# Nanobody mutations against a Paracoccus anti-sigma regulatory factor

The surface this nanobody covers is a patch of helices and adjoining loops, mixing hydrophobic, polar and charged side chains. It belongs to an anti-sigma regulatory factor, a Ser/Thr protein kinase from Paracoccus. All structures here are computed, and the binding effects are estimates that no experiment has checked.

Target sequence: MSLQQDMRPDLAEVDRIVPAMLATLSDALSEDRLSTVEICLAEALTNAVNHARASQTQSAIHITAQILADSVRIEIIDAGRQSPSDLYTDVTDLGDIDPMDENGRGIPLISQLADEVQFTPAEGRNRLCLSFNRGNGA

Starting nanobody: EVQLLESGGGEVQPGGSLRLSCAASGFTISEYNTHWYRQAPGKQREWVSTISRWGGKIYAESVKGRFTISRDNAKNTLYLQMSSLRAEDTAVYYCARFDYEEPTSDVWGQGTLVTVKP

In silico complex, binder last:
Amino acid sequence: MSLQQDMRPDLAEVDRIVPAMLATLSDALSEDRLSTVEICLAEALTNAVNHARASQTQSAIHITAQILADSVRIEIIDAGRQSPSDLYTDVTDLGDIDPMDENGRGIPLISQLADEVQFTPAEGRNRLCLSFNRGNGA
Amino acid sequence: EVQLLESGGGEVQPGGSLRLSCAASGFTISEYNTHWYRQAPGKQREWVSTISRWGGKIYAESVKGRFTISRDNAKNTLYLQMSSLRAEDTAVYYCARFDYEEPTSDVWGQGTLVTVKP
């Protein structure tokens, strides 16, 4: 079974989407796993909002969830689209690249909590897929 | 200025308890996900626990059932209640708040040492 939600690239939308997604997934995951999904989803959606804001876009962020036999998969496609004005602020010159992209966050929390993470960066958007084992694989 | 300051570390016998505190200044702690990490000698820093801004609490498997994360909004302080401590819990413990809009502005405390005597 699958579920689809769209959100504006606005941090306030995270407060709406996270509880709504958890309510839908509550029959598929234990309470402990739902708390894990809550944190992962909150972090991932915040990242997507920040990417869209950096790309100066108002396009929707797309979230899907698939309840599979042994797992729940969540896909997030952010709305990062570049406009011509972004070309003036595009710092792809080697001298302008921020070396702090590997910042002081340490081990990424999402990769530590989700059972599987697939991240596909693309020009103007990112696709993140997270998998969470259900524990009742029958 | 955004700052985090840990306290409460010390020496303890196996099976003992400690409560770590992380005082936040320059931001409201309940508006962020906040975290405890630890770094044992010779190892990479590892995640311990998180409390979400909605109050959800999650724990690394190695500490689940023994550690409890909490916060006191009136004191703007994050806590980690540790019990049933083991030798492998010996580490410097750090609290953290991440700013995903500006990753170079992530905040870590200086750390507080917990030593569990064998």
């Amino acid at each position: 079974m699958s579920l689809q939600q769209d959100m504006r690239p606005d941090l306030a939308e995270v407060d709406r989407i996270v509880p709504a997604m958890l309510a839908t997934l509550s029959d598929a995951l234990s309470e402990d796993r739902l708390s894990t999904v809550e944190i992962c989803l909150a972090e991932a959606l915040t990242n997507a909002v920040n990417h869209a804001r950096a790309s100066q876009t108002q396009s929707a962020i797309h979230i899907t969830a698939q309840i599979l036999a042994d797992s729940v998969r969540i896909e997030i496609i952010d709305a990062g689209r570049q406009s011509p004005s972004d070309l003036y602020t595009d710092v792809t010159d080697l001298g302008d690249i921020d070396p702090m992209d590997e910042n002081g966050r340490g081990i990424p929390l999402i990769s530590q909590l989700a059972d599987e993470v697939q991240f596909t960066p693309a020009e103007g958007r990112n696709r993140l897929c997270l998998s969470f084992n259900r524990g009742n694989g029958a | 200025e955004v700052q985090l300051l840990e306290s409460g570390g010390g020496e303890v016998q196996p099976g003992g308890s400690l409560r770590l505190s992380c005082a936040a200044s320059g931001f409201t702690i309940s508006e962020y996900n906040t975290h405890w990490y630890r770094q044992a000698p010779g190892k990479q820093r590892e995640w311990v626990s998180t409390i979400s801004r909605w109050g959800g609490k999650i724990y690394a498997e190695s500490v689940k059932g023994r550690f409890t994360i909490s916060r006191d909004n009136a004191k703007n302080t994050l806590y980690l209640q540790m019990s049933s401590l083991r030798a492998e819990d010996t580490a410097v413990y750090y609290c953290a708040r991440f700013d995903y809009e500006e990753p170079t502005s992530d905040v870590w405390g200086q750390g507080t040492l917990v030593t569990v005597k064998p």

Numbering runs sequentially along each chain, without an antibody scheme. Each mutant is compared with the parent sequence, meaning the best design up to that point.

## Methionine in place of Thr50, glutamine in place of Ser52

Q: The starting nanobody cannot be placed reliably on the target, so its contacts are unknown. What does lengthening two side chains in its CDR2 loop do?

A: The mutant is predicted to bind worse. Its placement is also uncertain, leaving no contacts to explain why.

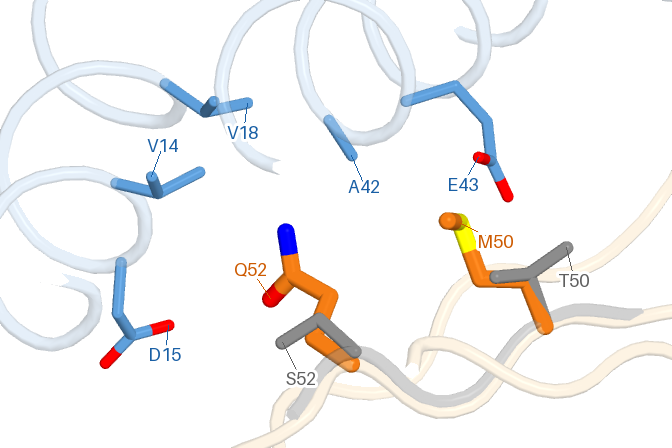
Met50 and Gln52 (orange) appear with target Val14, Asp15, Val18, Ala42 and Glu43 (blue), with the old side chains (gray) overlaid on the new pose. In every panel, a dashed line is a polar contact in that particular model; only those that persist from model to model count as bonds in the text.

## Lysine in place of Trp54

Q: How does a flexible, positive side chain compare with this large aromatic one in CDR2?

A: Lysine is disfavored by the calculation. Lost hydrophobic surface could matter, though neither model is dependable enough to show it.

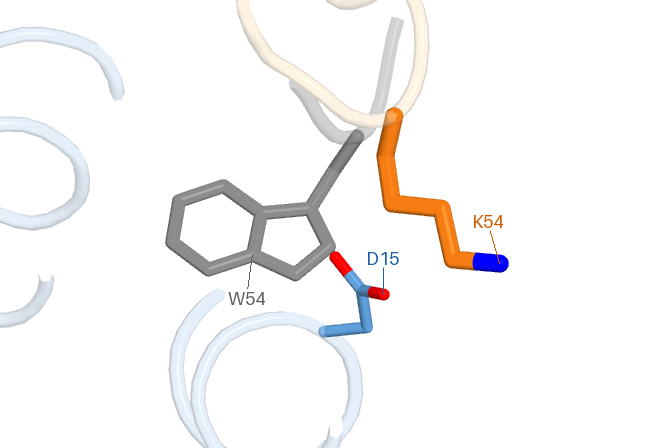
Lys54 is shown with target Asp15, with the old binder overlaid on the new pose.

## Valine in place of Thr50, glutamate in place of Ile58

Q: What follows when CDR2 loses a hydroxyl and gains a negative charge?

A: Together the mutations are predicted to diminish binding. No clear binding mode emerges, and their effects cannot be separated.

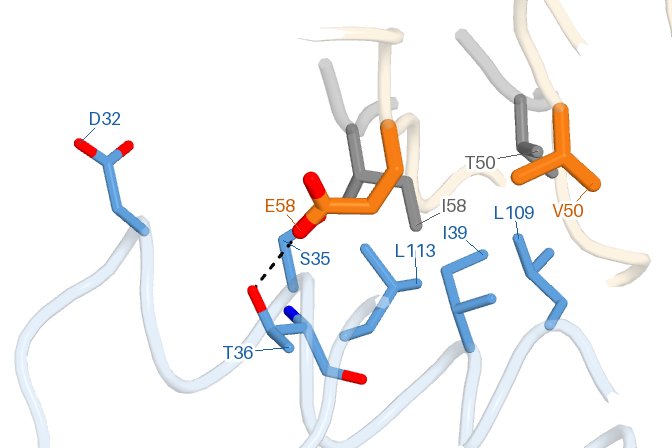
Val50 and Glu58 appear with target Asp32, Ser35, Thr36, Ile39, Leu109 and Leu113.

## Alanine in place of Ser52

Q: Does removing just the hydroxyl of this CDR2 serine matter?

A: Yes, the mutant is predicted to bind more weakly. That suggests a useful polar interaction, although these uncertain models identify no partner.

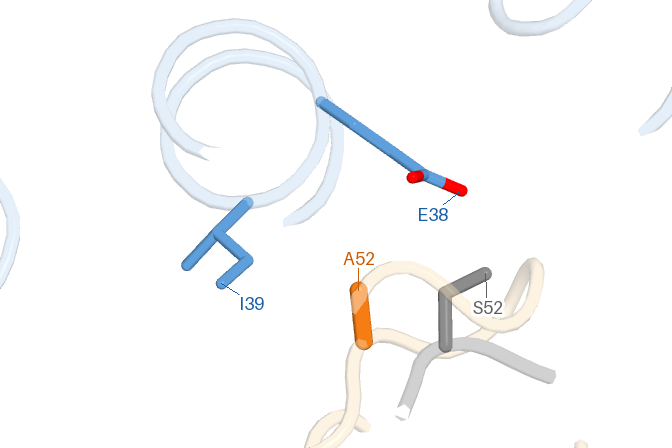
Ala52 is shown with target Glu38 and Ile39.

## Tyrosine in place of Gly56, glutamine in place of Asp99

Q: CDR2 gains a ring while CDR3 loses a charge. How does the mutant fare?

A: The combination is computed to be unfavorable. With its position on the target unresolved, the cause stays open.

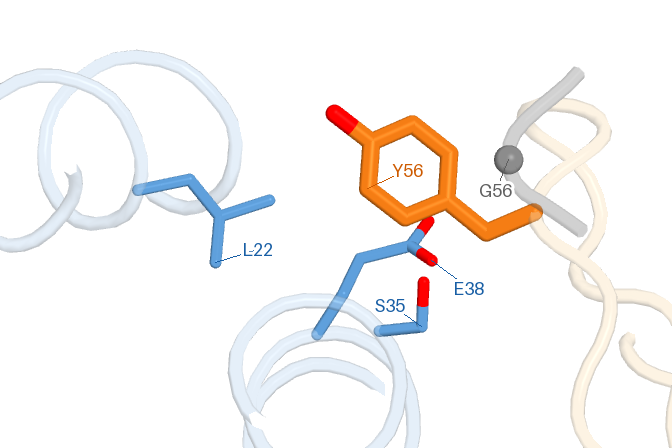
Tyr56 appears with target Leu22, Ser35 and Glu38.

## Aspartate in place of Gly56

Q: What does a short acidic side chain do at this flexible CDR2 position?

A: Predicted binding is about the same, and placement remains doubtful. Glycine seems dispensable here, but the parent sequence is kept.

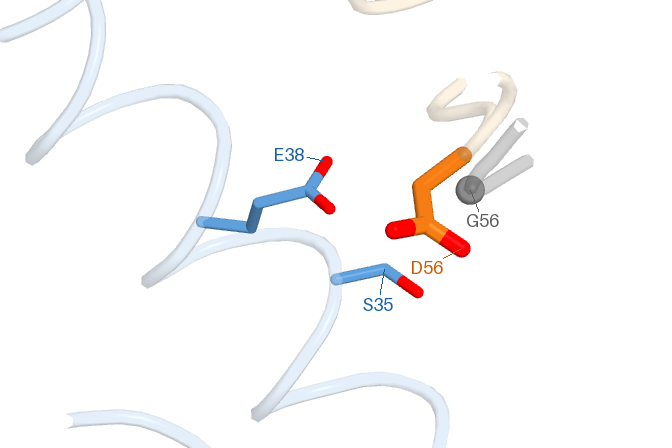
Asp56 is shown with target Ser35 and Glu38.

## Tyrosine in place of Gly56, methionine in place of Phe98

Q: What if an aromatic ring is added to CDR2 and another removed from CDR3?

A: This mutant is predicted to bind worse, again without trustworthy contacts. Both mutants carrying Tyr56 lose ground, but neither tests it alone.

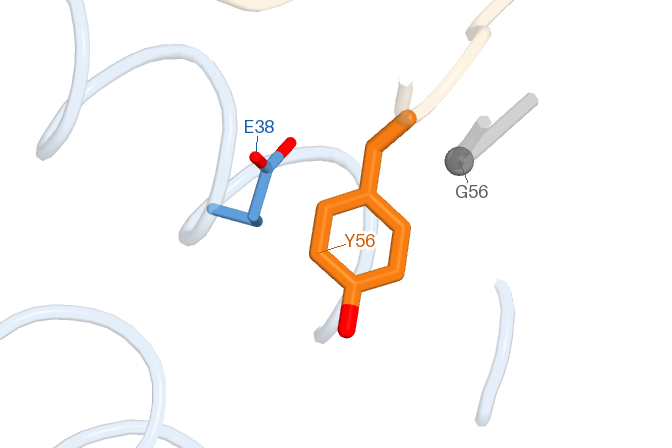
Tyr56 appears with target Glu38.

## Asparagine in place of Trp54, tyrosine in place of Phe98

Q: CDR2 trades its indole for a small amide, and a CDR3 ring gains a hydroxyl. What results?

A: The pair is disfavored by the calculation. The models are too uncertain to supply a structural reason.

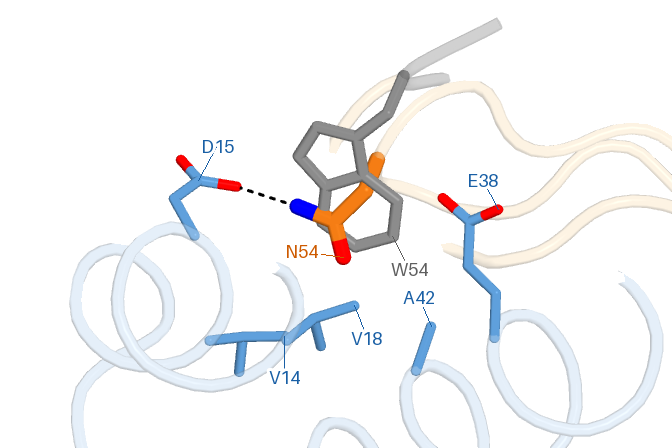
Asn54 is shown with target Val14, Asp15, Val18, Glu38 and Ala42.

## Threonine in place of Lys57, glutamate in place of Tyr100

Q: Neither old residue has established contacts. What comes of removing a positive charge from CDR2 and adding a negative one to CDR3?

A: The mutant is predicted to bind better and becomes the parent sequence, now with a well-defined position on the target. Thr57 only grazes target Ser35, while Glu100 rests against target Thr46 and makes a backbone hydrogen bond to target Asn50. Glutamate may suit this polar patch better than a bulky ring, though either mutation could be responsible.

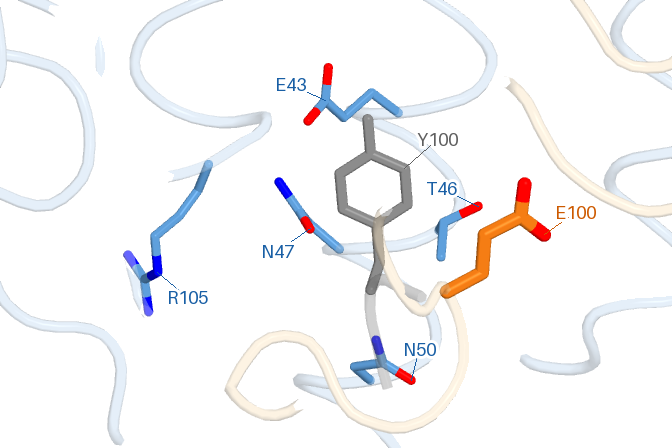
Glu100 appears with target Glu43, Thr46, Asn47, Asn50 and Arg105.

## Methionine in place of Trp54, glutamine in place of Glu100

Q: Trp54 now lies against target Val14, Val18, Pro19, Glu38 and Ala42, and Glu100 meets target Thr46 and Asn50. How do a slimmer hydrophobe and a neutral amide compare?

A: They are predicted to diminish binding sharply, and the defined placement is lost. Reduced coverage of a mostly nonpolar patch, the missing charge, or both could account for it.

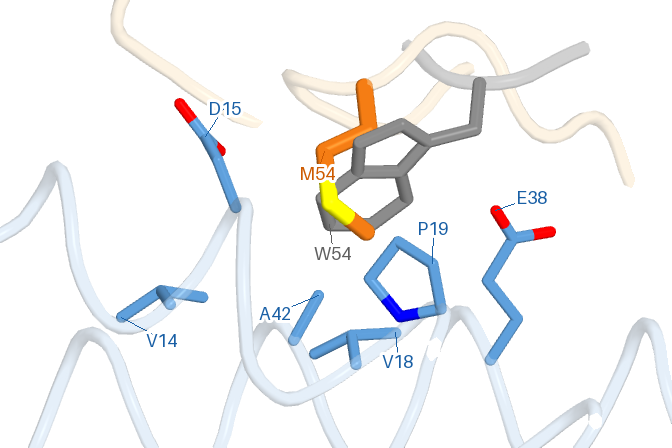
Met54 is shown with target Val14, Asp15, Val18, Pro19, Glu38 and Ala42.

## Isoleucine in place of His35, methionine in place of Trp54

Q: His35 in CDR1 just brushes target Leu109, while Trp54 covers the patch around target Val18. What happens when both rings go?

A: The mutant is predicted to bind more weakly and cannot be positioned reliably. Tryptophan's broader contacts make its loss the likelier cause, though that is an inference.

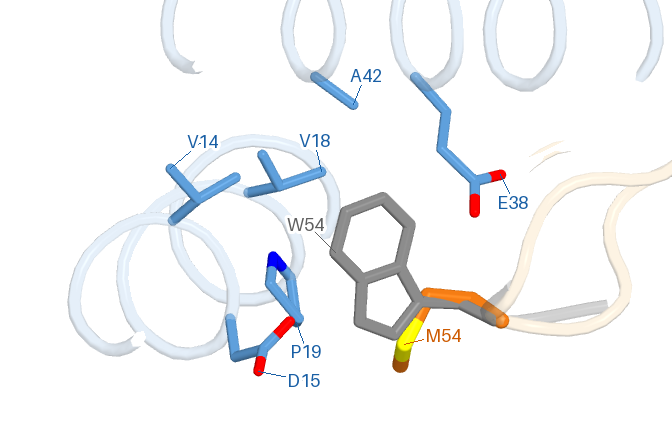
Met54, overlaid on the earlier design's pose, appears with target Val14, Asp15, Val18, Pro19, Glu38 and Ala42.

## Asparagine in place of Trp54, tyrosine in place of Glu100

Q: What is the effect of an amide where Trp54 meets target Val18, plus the original tyrosine where Glu100 meets target Thr46?

A: The pair is computed to be strongly unfavorable, with no dependable contacts. Asparagine probably covers the nonpolar patch poorly, and tyrosine may undo the earlier gain.

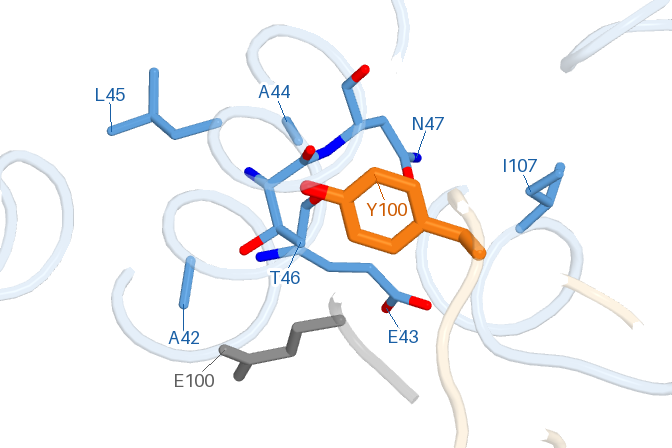
Tyr100, overlaid on the earlier design's pose, appears with target residues including Glu43, Thr46, Asn47 and Ile107.

## Leucine in place of Phe98

Q: Phe98 in CDR3 leans on target Arg105. Does its aromatic ring matter?

A: Predicted binding is essentially unchanged, so the parent sequence keeps phenylalanine. Leu98 also leans on target Arg105, and binder Gly56 gains a backbone hydrogen bond to target Glu38. Leucine's nonpolar bulk appears sufficient here.

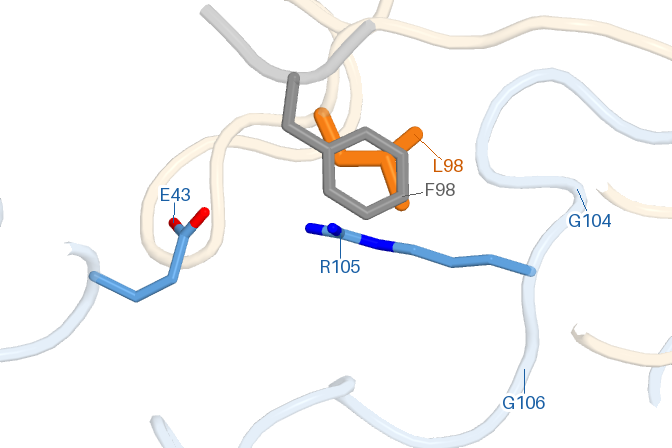
Leu98 is shown with target Glu43, Gly104, Arg105 and Gly106.

## Tyrosine in place of Ser52

Q: Ser52 sits against target Glu38 and hydrogen bonds to it. How does a hydroxyl on a much larger side chain perform?

A: The mutant is predicted to bind far worse, and its placement becomes uncertain. The ring probably cannot fit where serine approaches the target helix.

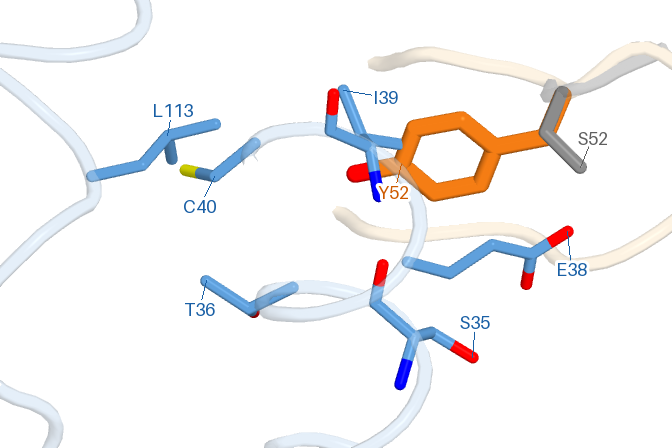
Tyr52, overlaid on the earlier design's pose, appears with target Ser35, Thr36, Glu38, Ile39, Cys40 and Leu113.

## Isoleucine in place of Ser52, leucine in place of Glu100

Q: Ser52 bonds to target Glu38, and Glu100 contacts target Thr46 and Asn50. What if both become hydrophobic?

A: The calculation heavily disfavors this mutant and yields no reliable binding mode. Isoleucine cannot supply serine's side-chain hydrogen bond, but leucine may share the blame.

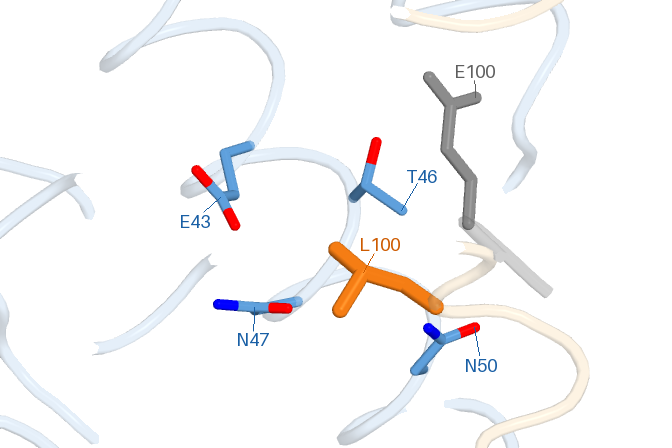
Leu100, overlaid on the earlier design's pose, appears with target Glu43, Thr46, Asn47 and Asn50.

## Leucine in place of Ile29, asparagine in place of Ile58

Q: Ile29 in CDR1 makes no consistent contact, whereas Ile58 in CDR2 touches target Ser35, Thr36, Ile39 and Leu113. What do an isomer and a polar amide bring?

A: The mutant is predicted to bind much more tightly, and both mutations enter the parent sequence. Asn58 hydrogen bonds to the backbone of target Ser35 and Thr36 and to the Thr36 side chain, while still touching target Leu113. Binder Asn33 also settles against target Ile39. Since Leu29 has no regular partner either, the new hydrogen bonds are a plausible explanation, though asparagine is not tested alone.

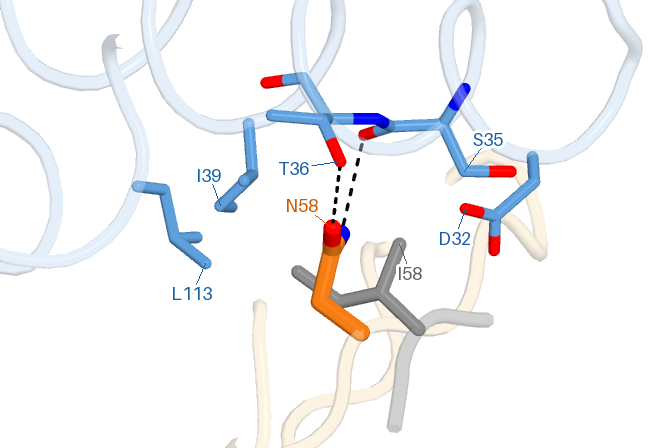
Asn58 is shown with target Asp32, Ser35, Thr36, Ile39 and Leu113.

## Threonine in place of Ser52

Q: Ser52 donates a hydrogen bond to target Glu38. What does keeping the hydroxyl and adding a methyl group do?

A: It is predicted to diminish binding greatly. Thr52 loses that bond and touches target Ala42 as the nanobody shifts. Binder Trp54 gains contact with target Val14 and a hydrogen bond to target Glu38, but leaves target Pro19. Binder Asn33 parts from target Ile39, and binder Asn58 loses its bond to the backbone of target Thr36. The site seems too tight for even a small branch.

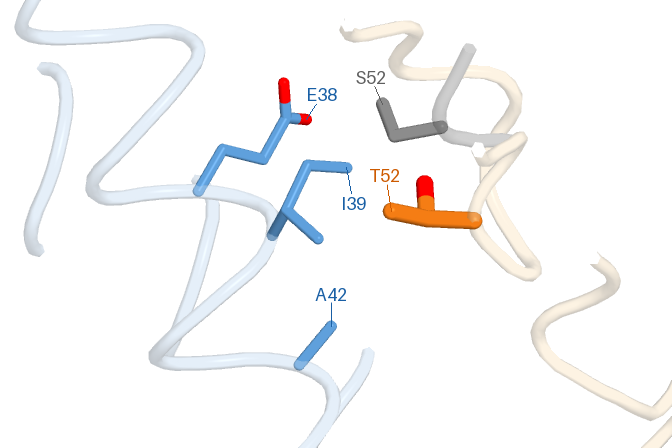
Thr52 appears with target Glu38, Ile39 and Ala42.

## Aspartate in place of Asn33

Q: Asn33 in CDR1 rests on target Ile39. How does a charged residue of similar shape compare?

A: Aspartate is predicted to boost binding and is carried forward. It still touches target Ile39, while binder Pro103 gains contact with target Asn103 and binder Asn58 loses its bond to the backbone of target Thr36. These contacts do not clearly explain the gain.

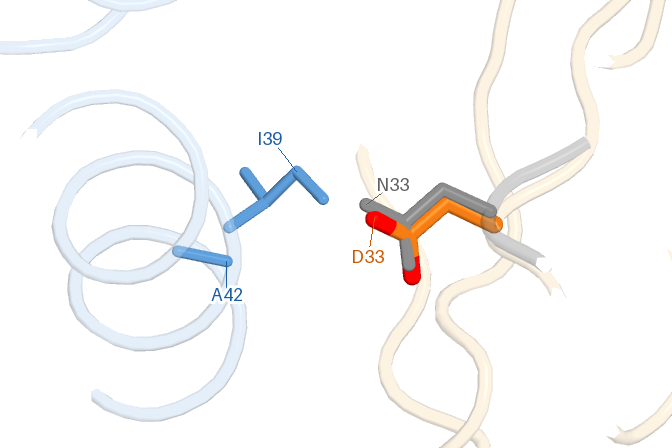
Asp33 is shown with target Ile39 and Ala42.

## What this target wants from a binder

The best design overall carries Leu29, Asp33, Thr57, Asn58 and Glu100, and is predicted to bind far better than the start, with a confidently modeled interface.

Its sequence: EVQLLESGGGEVQPGGSLRLSCAASGFTLSEYDTHWYRQAPGKQREWVSTISRWGGTNYAESVKGRFTISRDNAKNTLYLQMSSLRAEDTAVYYCARFDEEEPTSDVWGQGTLVTVKP

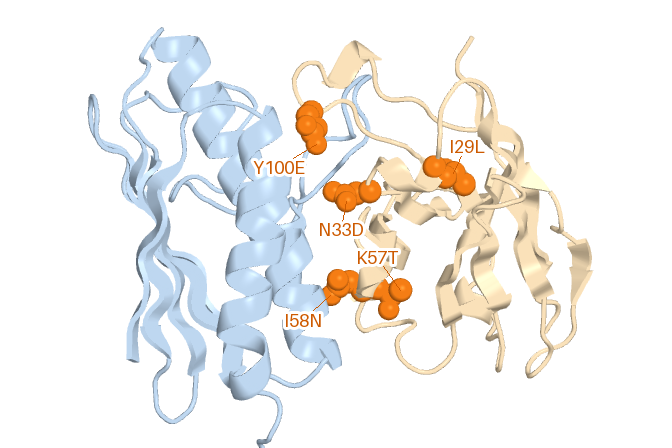
The whole complex shows the target in pale blue and the binder in pale orange, with side chains that differ from the start as orange spheres.

Along the target's helices, the predictions favor a CDR2 that combines broad packing with short polar side chains. Binder Trp54 spreads its ring over target Val18, Pro19, Glu38 and Ala42. Ser52 offers a small, unbranched hydrogen bond donor to target Glu38, and Asn58 offers an amide to target Ser35 and Thr36. Binder Arg53 forms a salt bridge with target Asp15, and in CDR1 aspartate is preferred to asparagine at position 33.

The favored CDR3 is acidic. Binder Glu100 meets target Leu11, Thr46 and Asn50, while binder Glu101 and Asp106 form salt bridges with target Arg53 and Arg105, respectively. That Arg105 also contacts binder Tyr37, Asp99, Pro103 and position 98, where phenylalanine and leucine serve about equally. The framework adds packing, including Trp47 against target Leu109 and Leu113. The salt bridges and framework contacts are seen in the model but are not probed by any mutant.

The predictions argue most clearly against replacing Ser52, since alanine, threonine and tyrosine are each disfavored alone. Every mutant that gives up Trp54, Thr50 or Glu100, or introduces Tyr56, is also predicted to bind worse, although apart from lysine in place of Trp54 that evidence comes from paired mutations.